Notes on a minibinder against the zinc ribbon domain-containing protein of an unclassified Caudoviricetes phage

The target is a zinc ribbon domain-containing protein from an unclassified member of the Caudoviricetes, the tailed phages.

Target sequence: MDQCYKCRRAIPTYETNVGRNNEDLCNACYSDQTNSTLTDIQLAAKIQKFALDINRGLTYPLESLDRLIELGEAAKKFKEEN

Starting binder: SMSPAEIRRELKRLLKEAPRMSPEEIERAAREFVARQTTPESRAALMDALLEELREYRRSGDVTPEILLFQAAVFLALLQ

Modelled complex:
Amino acid sequence: MDQCYKCRRAIPTYETNVGRNNEDLCNACYSDQTNSTLTDIQLAAKIQKFALDINRGLTYPLESLDRLIELGEAAKKFKEEN
Amino acid sequence: SMSPAEIRRELKRLLKEAPRMSPEEIERAAREFVARQTTPESRAALMDALLEELREYRRSGDVTPEILLFQAAVFLALLQ
Repeated sequence: MDQCYKCRRAIPTYETNVGRNNEDLCNACYSDQTNSTLTDIQLAAKIQKFALDINRGLTYPLESLDRLIELGEAAKKFKEEN
Repeated sequence: SMSPAEIRRELKRLLKEAPRMSPEEIERAAREFVARQTTPESRAALMDALLEELREYRRSGDVTPEILLFQAAVFLALLQ
């Protein structure tokens, strides 16, 4: 078990990501760090891919809804800062 | 441009209609809705309303692919 540098949660090694400062991060904290550095173009590409996956008839559980919320919050934060 | 109350009301209406729409109709409706928001304030209000609705669907779990597609299309149009 490793430990997330940011949230301090114990995490299995397979969930351990390497952050910008070479720190151990869980999937959620790593995703937050990555999304906070996205540009308008990169955010649009991620949202467009999400929309294409919906159009291909894939099942969209609550996980897909959580992903869209994450992308939408990143878009809001980017617009507020730029 | 629409007031925040008008935006929330229209968003709810479009979300109720989305399950009866094709992907092309959904994308067009999303683009037209965003195009009606001509001020930074109205676009910010739409962004807030979208997130509010997403969180409500998260609590209820009563969401369809068309609802997700419409909301994604609105976010995409707002980033353009």

Every structure, contact and ranking on this page was computed; no experiment stands behind any of them.

The first mutant carried two substitutions in the binder, L to F at position 51 and L to E at position 79. Per the model, the pair probably impaired recognition of the target, and by a large margin, so the starting design stayed the incumbent. In that design L51, in helix 3, lay against G72, E73 and K76 of the target, while L79, near the end of helix 4, covered the target's L43, A44 and A75. The mutant gave no pose reliable enough to read contacts from. A likely reason is that glutamate put a charge where leucine had met mostly nonpolar side chains, though the larger F51 may have contributed.

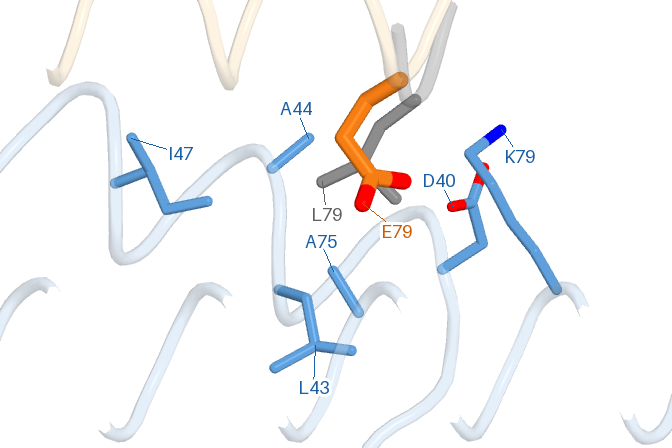
Close-up of L79E, with the old side chain in gray, the new one in orange and the target's D40, L43, A44, I47, A75 and K79 in blue. Only one of the repeated predictions is pictured each time, with dashes for its possible hydrogen bonds; the description keeps to bonds found in a majority of the models.

The next mutant had a single substitution, G to R at position 61, in the loop between helices 3 and 4. Scored against the incumbent, its predicted binding was judged better, and it became the new incumbent. G61 had made only marginal contact with the target's L62, whereas R61 rested against it. Glycine has no side chain to offer, so the gain probably came from the added reach and surface of arginine. Elsewhere, the binder's L76 also picked up a contact with the target's Q48.

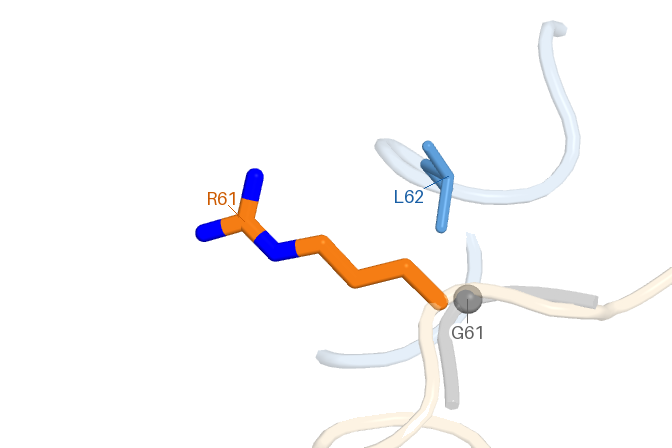
Close-up of G61R, with the target's L62 drawn.

Two substitutions were then made together: R to Y at position 55 in helix 3, and R to I at position 61 in the loop. The mutant's predicted affinity probably stayed level with the incumbent's, and the incumbent was kept. R55 had formed a salt bridge with the target's E73. Y55 replaced it with a hydrogen bond to E73 and a contact with the target's I69, while I61 lost the hold that R61 had on L62. Tyrosine can offer both a polar group and an aromatic face, which may be why position 55 tolerated the change. Whether it also made up for the loss at position 61 cannot be told from the pair.

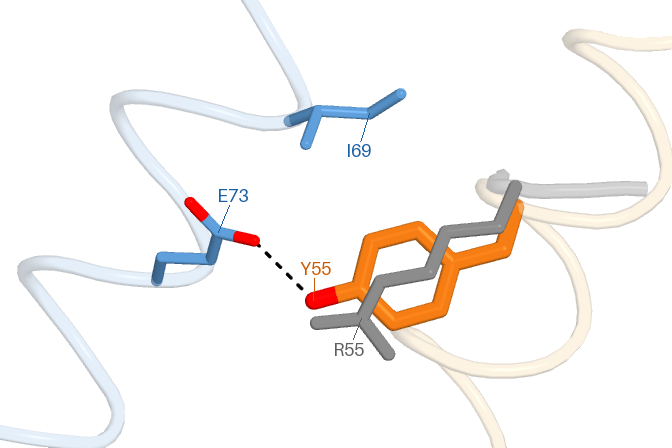
Close-up of R55Y, with the target's I69 and E73 drawn.

Another double mutant combined R to L at position 58, in helix 3, with L to E at position 78, in helix 4. Computationally, it bound far less favorably than the incumbent, which stayed in place. R58 had paired its charge with the target's D66 and lain along L65 and I69; L78 had only grazed the target's K79. No trustworthy pose came out for the mutant, so its new contacts are unknown. Leucine cannot form a salt bridge, and losing the one to D66 probably hurt, but the share owed to E78 is unresolved.

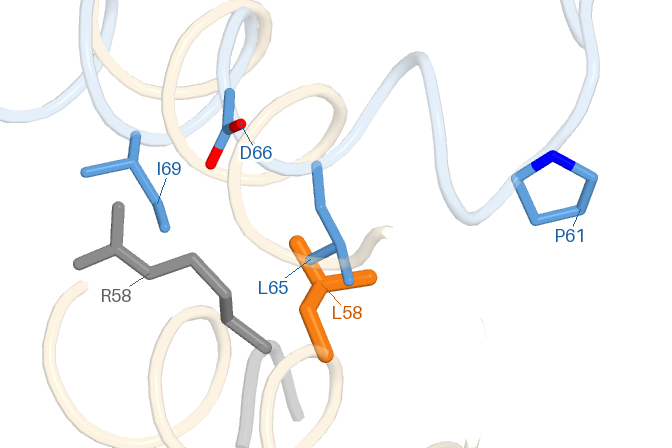
Close-up of R58L, laid onto the earlier design's pose, with the target's P61, L65, D66 and I69 drawn.

The following mutant paired R to E at position 13, in helix 1, with M to R at position 47, at the start of the contact face of helix 3. Its modelled interaction with the target benefited, and both substitutions were carried forward in a new incumbent. Position 13 had no steady contact with the target before or after. M47 had sat against the target's A75 and K76; R47 lay along K76 and K79 instead. Charge would argue against an arginine beside two lysines, so its length, which let it reach K79, is the likelier help. The trial does not separate that from any indirect effect of E13.

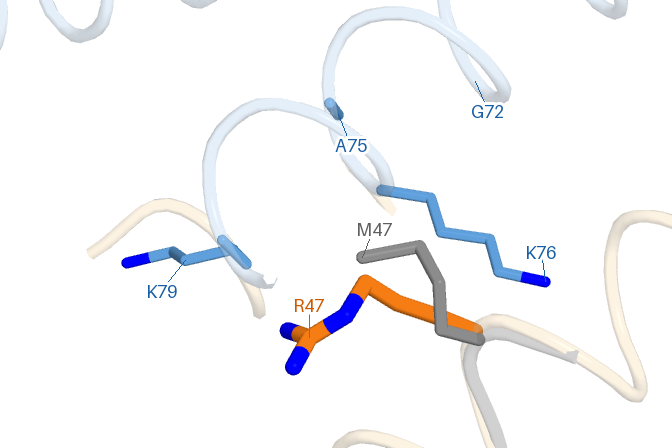
Close-up of M47R, with the target's G72, A75, K76 and K79 drawn.

Three substitutions came next: L to N at position 54, R to K at position 55, both in helix 3, and T to S at position 64 in the loop. Per the model, the combination probably impaired recognition of the target, and the incumbent stood. L54 had nestled among the target's L65, L68 and I69, and N54 kept only L65 and I69. K55 no longer held the salt bridge to E73, even though lysine carries the same charge as arginine. The slight brush of T64 against the target's P61 also vanished. A polar asparagine suits a greasy pocket poorly, which may be part of the answer, but the three changes cannot be ranked.

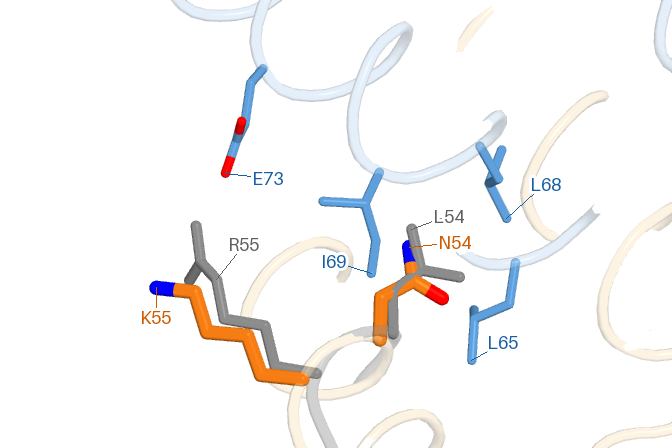
Close-up of L54N and R55K, with the target's L65, L68, I69 and E73 drawn.

Position 54 was changed again, this time L to A, together with P to E at position 23 in helix 2. Scored against the incumbent, the mutant's predicted binding was judged much worse, and nothing was carried forward. P23 had rested on the target's N55, and E23 kept that neighbor through a hydrogen bond. A54, by contrast, touched only I69 and gave up L65 and L68. Alanine is probably too small to fill the space leucine had occupied, although the effect of E23 was not isolated. Contacts shifted elsewhere too, with the binder's L68 losing F50 of the target.

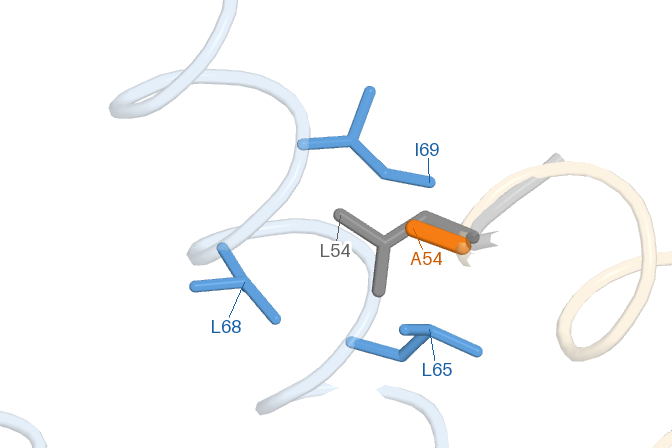
Close-up of L54A, with the target's L65, L68 and I69 drawn.

The next mutant held three substitutions: D to K at position 48 and R to K at position 58, both in helix 3, and L to Q at position 76 in helix 4. Its predicted affinity probably sank far below the incumbent's, and the incumbent remained. D48 had formed a salt bridge with the target's K76, R58 had held D66 and touched I69, and L76 had packed against A44, I47 and Q48. No dependable pose was obtained. K48 would have set like charges against each other at K76, a plausible cause of harm, but the other two changes may have mattered as much.

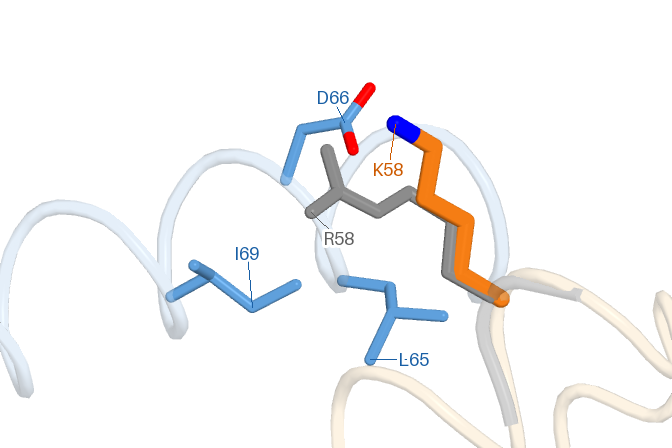
Close-up of R58K, laid onto the earlier design's pose, with the target's L65, D66 and I69 drawn.

Helix 3 then took three substitutions at once: R to V at position 47, L to S at position 54 and Y to F at position 57. Computationally, this mutant bound far less favorably than the incumbent, which was retained. V47 kept K76 but lost K79. S54 held on to I69 alone, without L65 or L68. F57 merely skimmed the target's L65, where Y57 had made a proper contact. Serine is both small and polar, so the thinned packing at position 54 is a reasonable suspect, one of three.

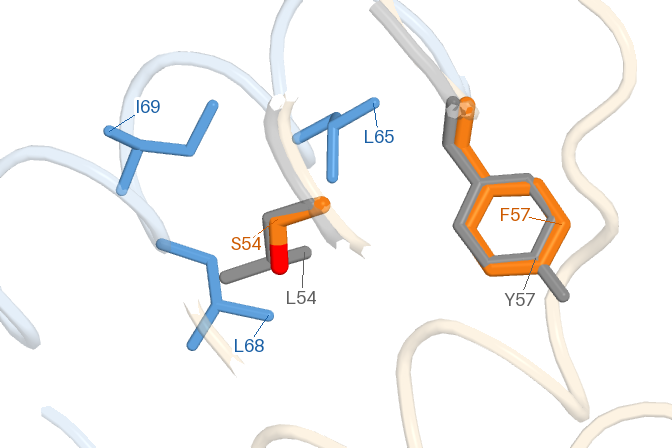
Close-up of L54S and Y57F, with the target's L65, L68 and I69 drawn.

A single substitution followed, R to W at position 47. The modelled interaction with the target was about unaffected, and the incumbent kept R47. W47 still covered K76 and K79 and added A75, the residue that the original methionine had touched. The binder's L79 also gained contacts with A75 and K79. Tryptophan has no charge but is large, which suggests that bulk and reach can stand in for arginine here.

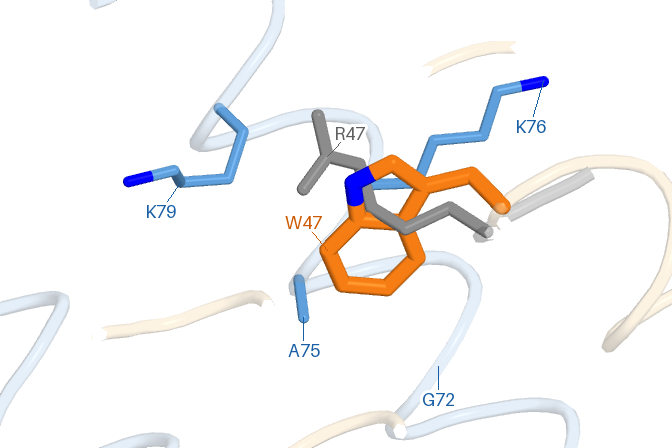
Close-up of R47W, with the target's G72, A75, K76 and K79 drawn.

The same position was tested alone once more, with R to L at position 47. Per the model, this probably impaired recognition of the target severely, and the incumbent was unchanged. L47 still met K76 but no longer reached K79. Leucine is shorter than arginine and smaller than tryptophan, so the lost reach is the likeliest reason. There were side effects as well: the binder's P65 let go of the target's P61, and its L68 let go of F50.

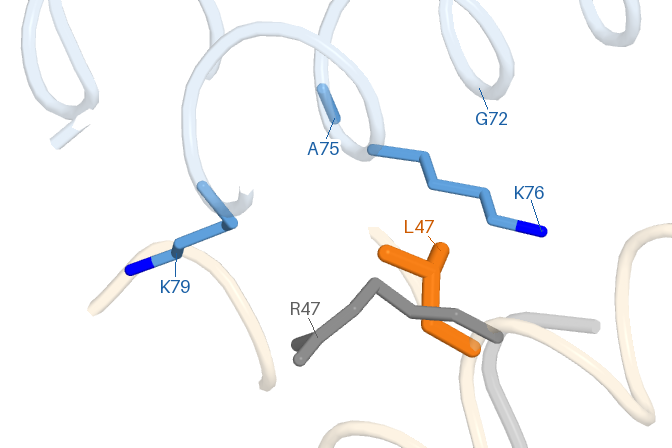
Close-up of R47L, with the target's G72, A75, K76 and K79 drawn.

The next mutant combined A to V at position 18 in helix 1 with D to T at position 48 and Y to R at position 57 in helix 3. Scored against the incumbent, its predicted binding was judged better, and all three substitutions went into a new incumbent. Position 18 touched nothing on the target in either version. T48 gave up the salt bridge to K76 and only grazed that lysine, and R57 had a fainter contact with L65 than Y57 had. The binder's A72 gained L68 of the target, but L54 lost L65. On balance the contacts do not explain the improvement, and no one substitution can be credited.

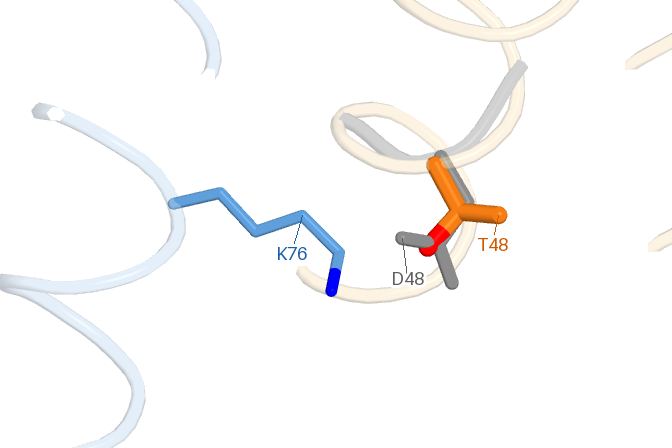
Close-up of D48T, with the target's K76 drawn.

Three substitutions were then made on that design: R to F at position 57 in helix 3, and L to I at position 68 and L to K at position 79, both in helix 4. The mutant's predicted affinity probably sank far below the incumbent's, and none of the three was kept. R57 had made little contact, but L68 sat among the target's F50, I54, S64 and L65, and L79 covered L43 and A44. No pose could be trusted for the mutant. The lysine probably sat badly against the nonpolar L43 and A44, though a triple change cannot settle the matter.

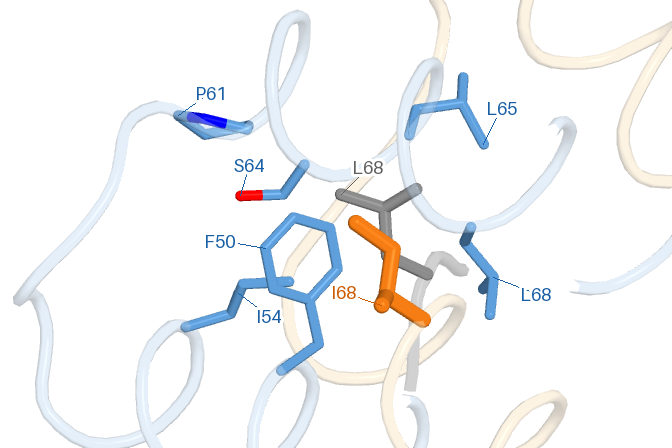
Close-up of L68I, with the target's F50, I54, P61, S64, L65 and L68 drawn.

A to R at position 44, near the start of helix 3, was tried by itself. Computationally, the mutant bound comparably to the incumbent, which stayed. Neither A44 nor R44 of the binder had a steady contact with the target, and the only change noted was a new touch between the binder's L79 and the target's A75. A side chain that does not meet the target would be expected to matter little, and that fits.

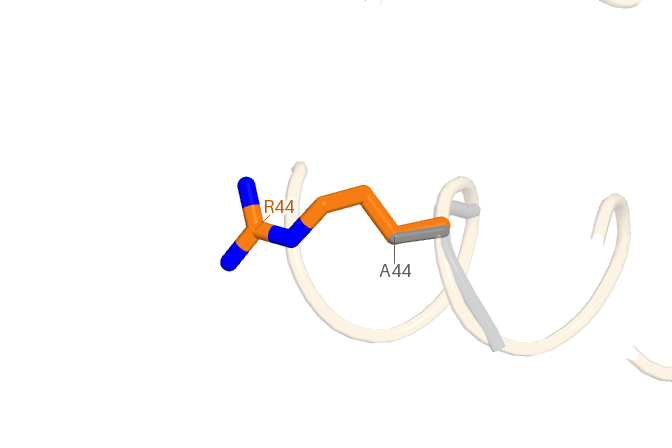
Close-up of A44R, where no target residue is near enough to be drawn.

Another single substitution was L to I at position 69, in helix 4. The modelled interaction with the target was about unaffected, and the incumbent kept its leucine. L69 had packed on the target's A51 and N55, while I69 of the binder moved its contact to I54. The binder's A72 lost L68 of the target. Leucine and isoleucine are similar in size and greasiness, which probably explains why one could replace the other.

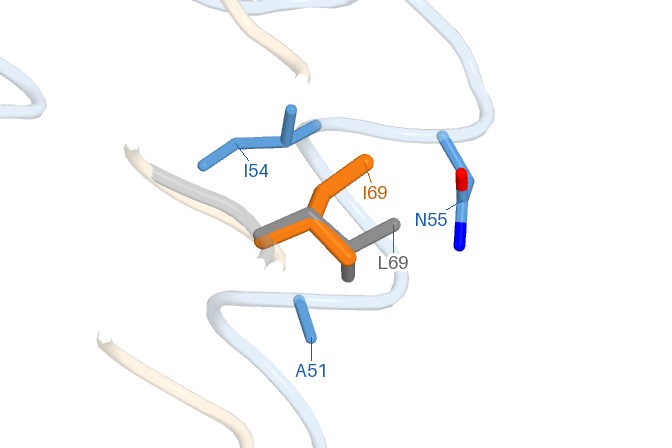
Close-up of L69I, with the target's A51, I54 and N55 drawn.

Position 69 changed again, L to Y, together with Q to V at position 37 in the loop before helix 3. Per the model, the pair probably left recognition of the target about as it was, and the incumbent was not replaced. Y69 kept A51 and exchanged N55 for I54, and the binder's L51 gained I69 of the target. Position 37 had no steady contact either way. Tyrosine's aromatic ring can still cover nonpolar neighbors, a likely reason it was tolerated.

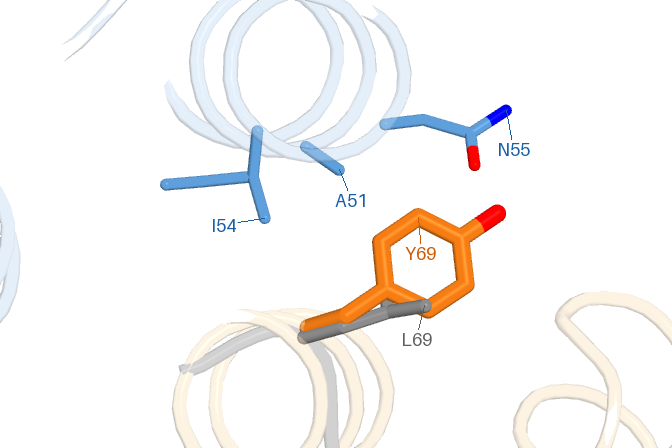
Close-up of L69Y, with the target's A51, I54 and N55 drawn.

The next mutant carried E to K at position 56 in helix 3, T to S at position 64 in the loop and A to Q at position 73 in helix 4. Scored against the incumbent, its predicted binding was judged equivalent, and the incumbent stood. None of the three original residues had a steady hold on the target. Afterwards only Q73 came near, just grazing A51, while the binder's L54 regained L65. With so little of the interface altered, a level result is unsurprising.

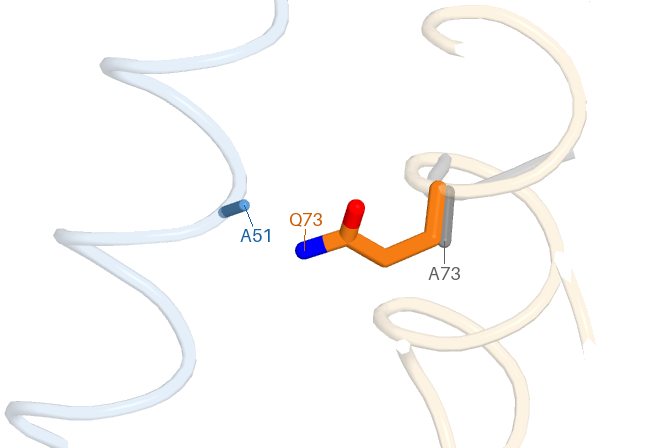
Close-up of A73Q, with the target's A51 drawn.

The next pair was L to I at position 51 in helix 3 and L to P at position 69 in helix 4. The mutant's predicted affinity probably sank below the incumbent's, and neither substitution was kept. I51 held the same three target residues as L51: G72, E73 and K76. P69 dropped A51 and N55 for I54, much as isoleucine had done there without harm. Proline fits poorly within a helix, so it is the likelier culprit, though I51 was not tested alone.

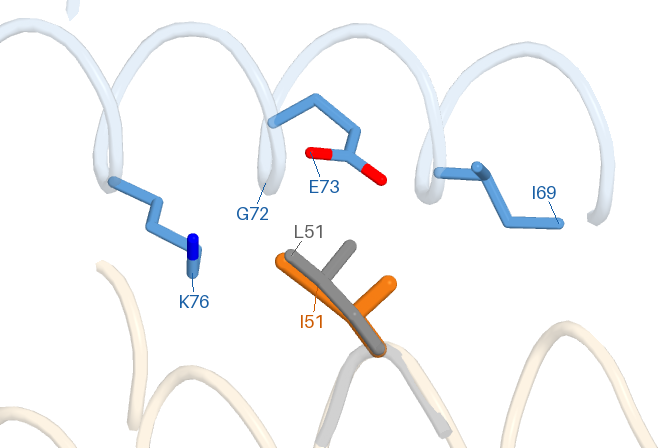
Close-up of L51I, with the target's I69, G72, E73 and K76 drawn.

No later mutant displaced the one carrying V18, T48 and R57, so it was the best design overall. It also kept E13, R47 and R61 from the earlier rounds, and it was predicted to be far better than the starting design.

Best design: SMSPAEIRRELKELLKEVPRMSPEEIERAAREFVARQTTPESRAALRTALLEELRERRRSRDVTPEILLFQAAVFLALLQ

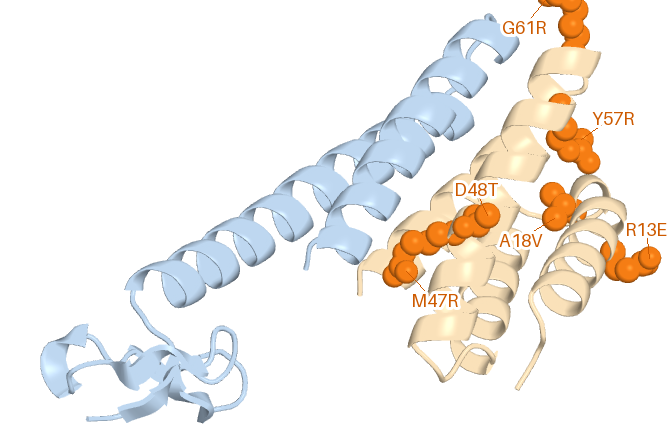
The whole final complex, with the target in pale blue, the binder in pale orange and the side chains that differ from the start shown as orange spheres.

Taken together, the predictions favor a binder that lays helices 3 and 4 over the target's helical surface, with greasy side chains in the middle and well-placed charges around them. At position 54 they favor leucine, set against the target's L68 and I69: asparagine, alanine and serine all went with losses, though always alongside other changes. Leucines at 68, 76 and 79 cover nonpolar parts of the target, and the mutants that put a charge at 79 or glutamine at 76 did badly, again in combination. Position 69 is more forgiving, accepting leucine, isoleucine or tyrosine, but proline there is best avoided. L51 is worth keeping, since neither mutant that changed it held level, although its own part was never isolated.

Among the charged positions, R58 facing the target's D66 looks the most valuable, as both mutants that replaced it fell far behind, each with other changes. At 55, arginine pairs with E73 and tyrosine appears workable, while the case against lysine is only suggestive. Position 47 wants a long or large side chain that reaches the target's K79: arginine and tryptophan were level, and leucine, tested alone, was much worse. At 61, arginine beat glycine on its own merits. An acid at 48 seems dispensable despite its salt bridge to K76, but a lysine facing K76 is a poor bet. Finally, a contact list is an imperfect guide, because one of the improvements came with no clear gain in contacts at all.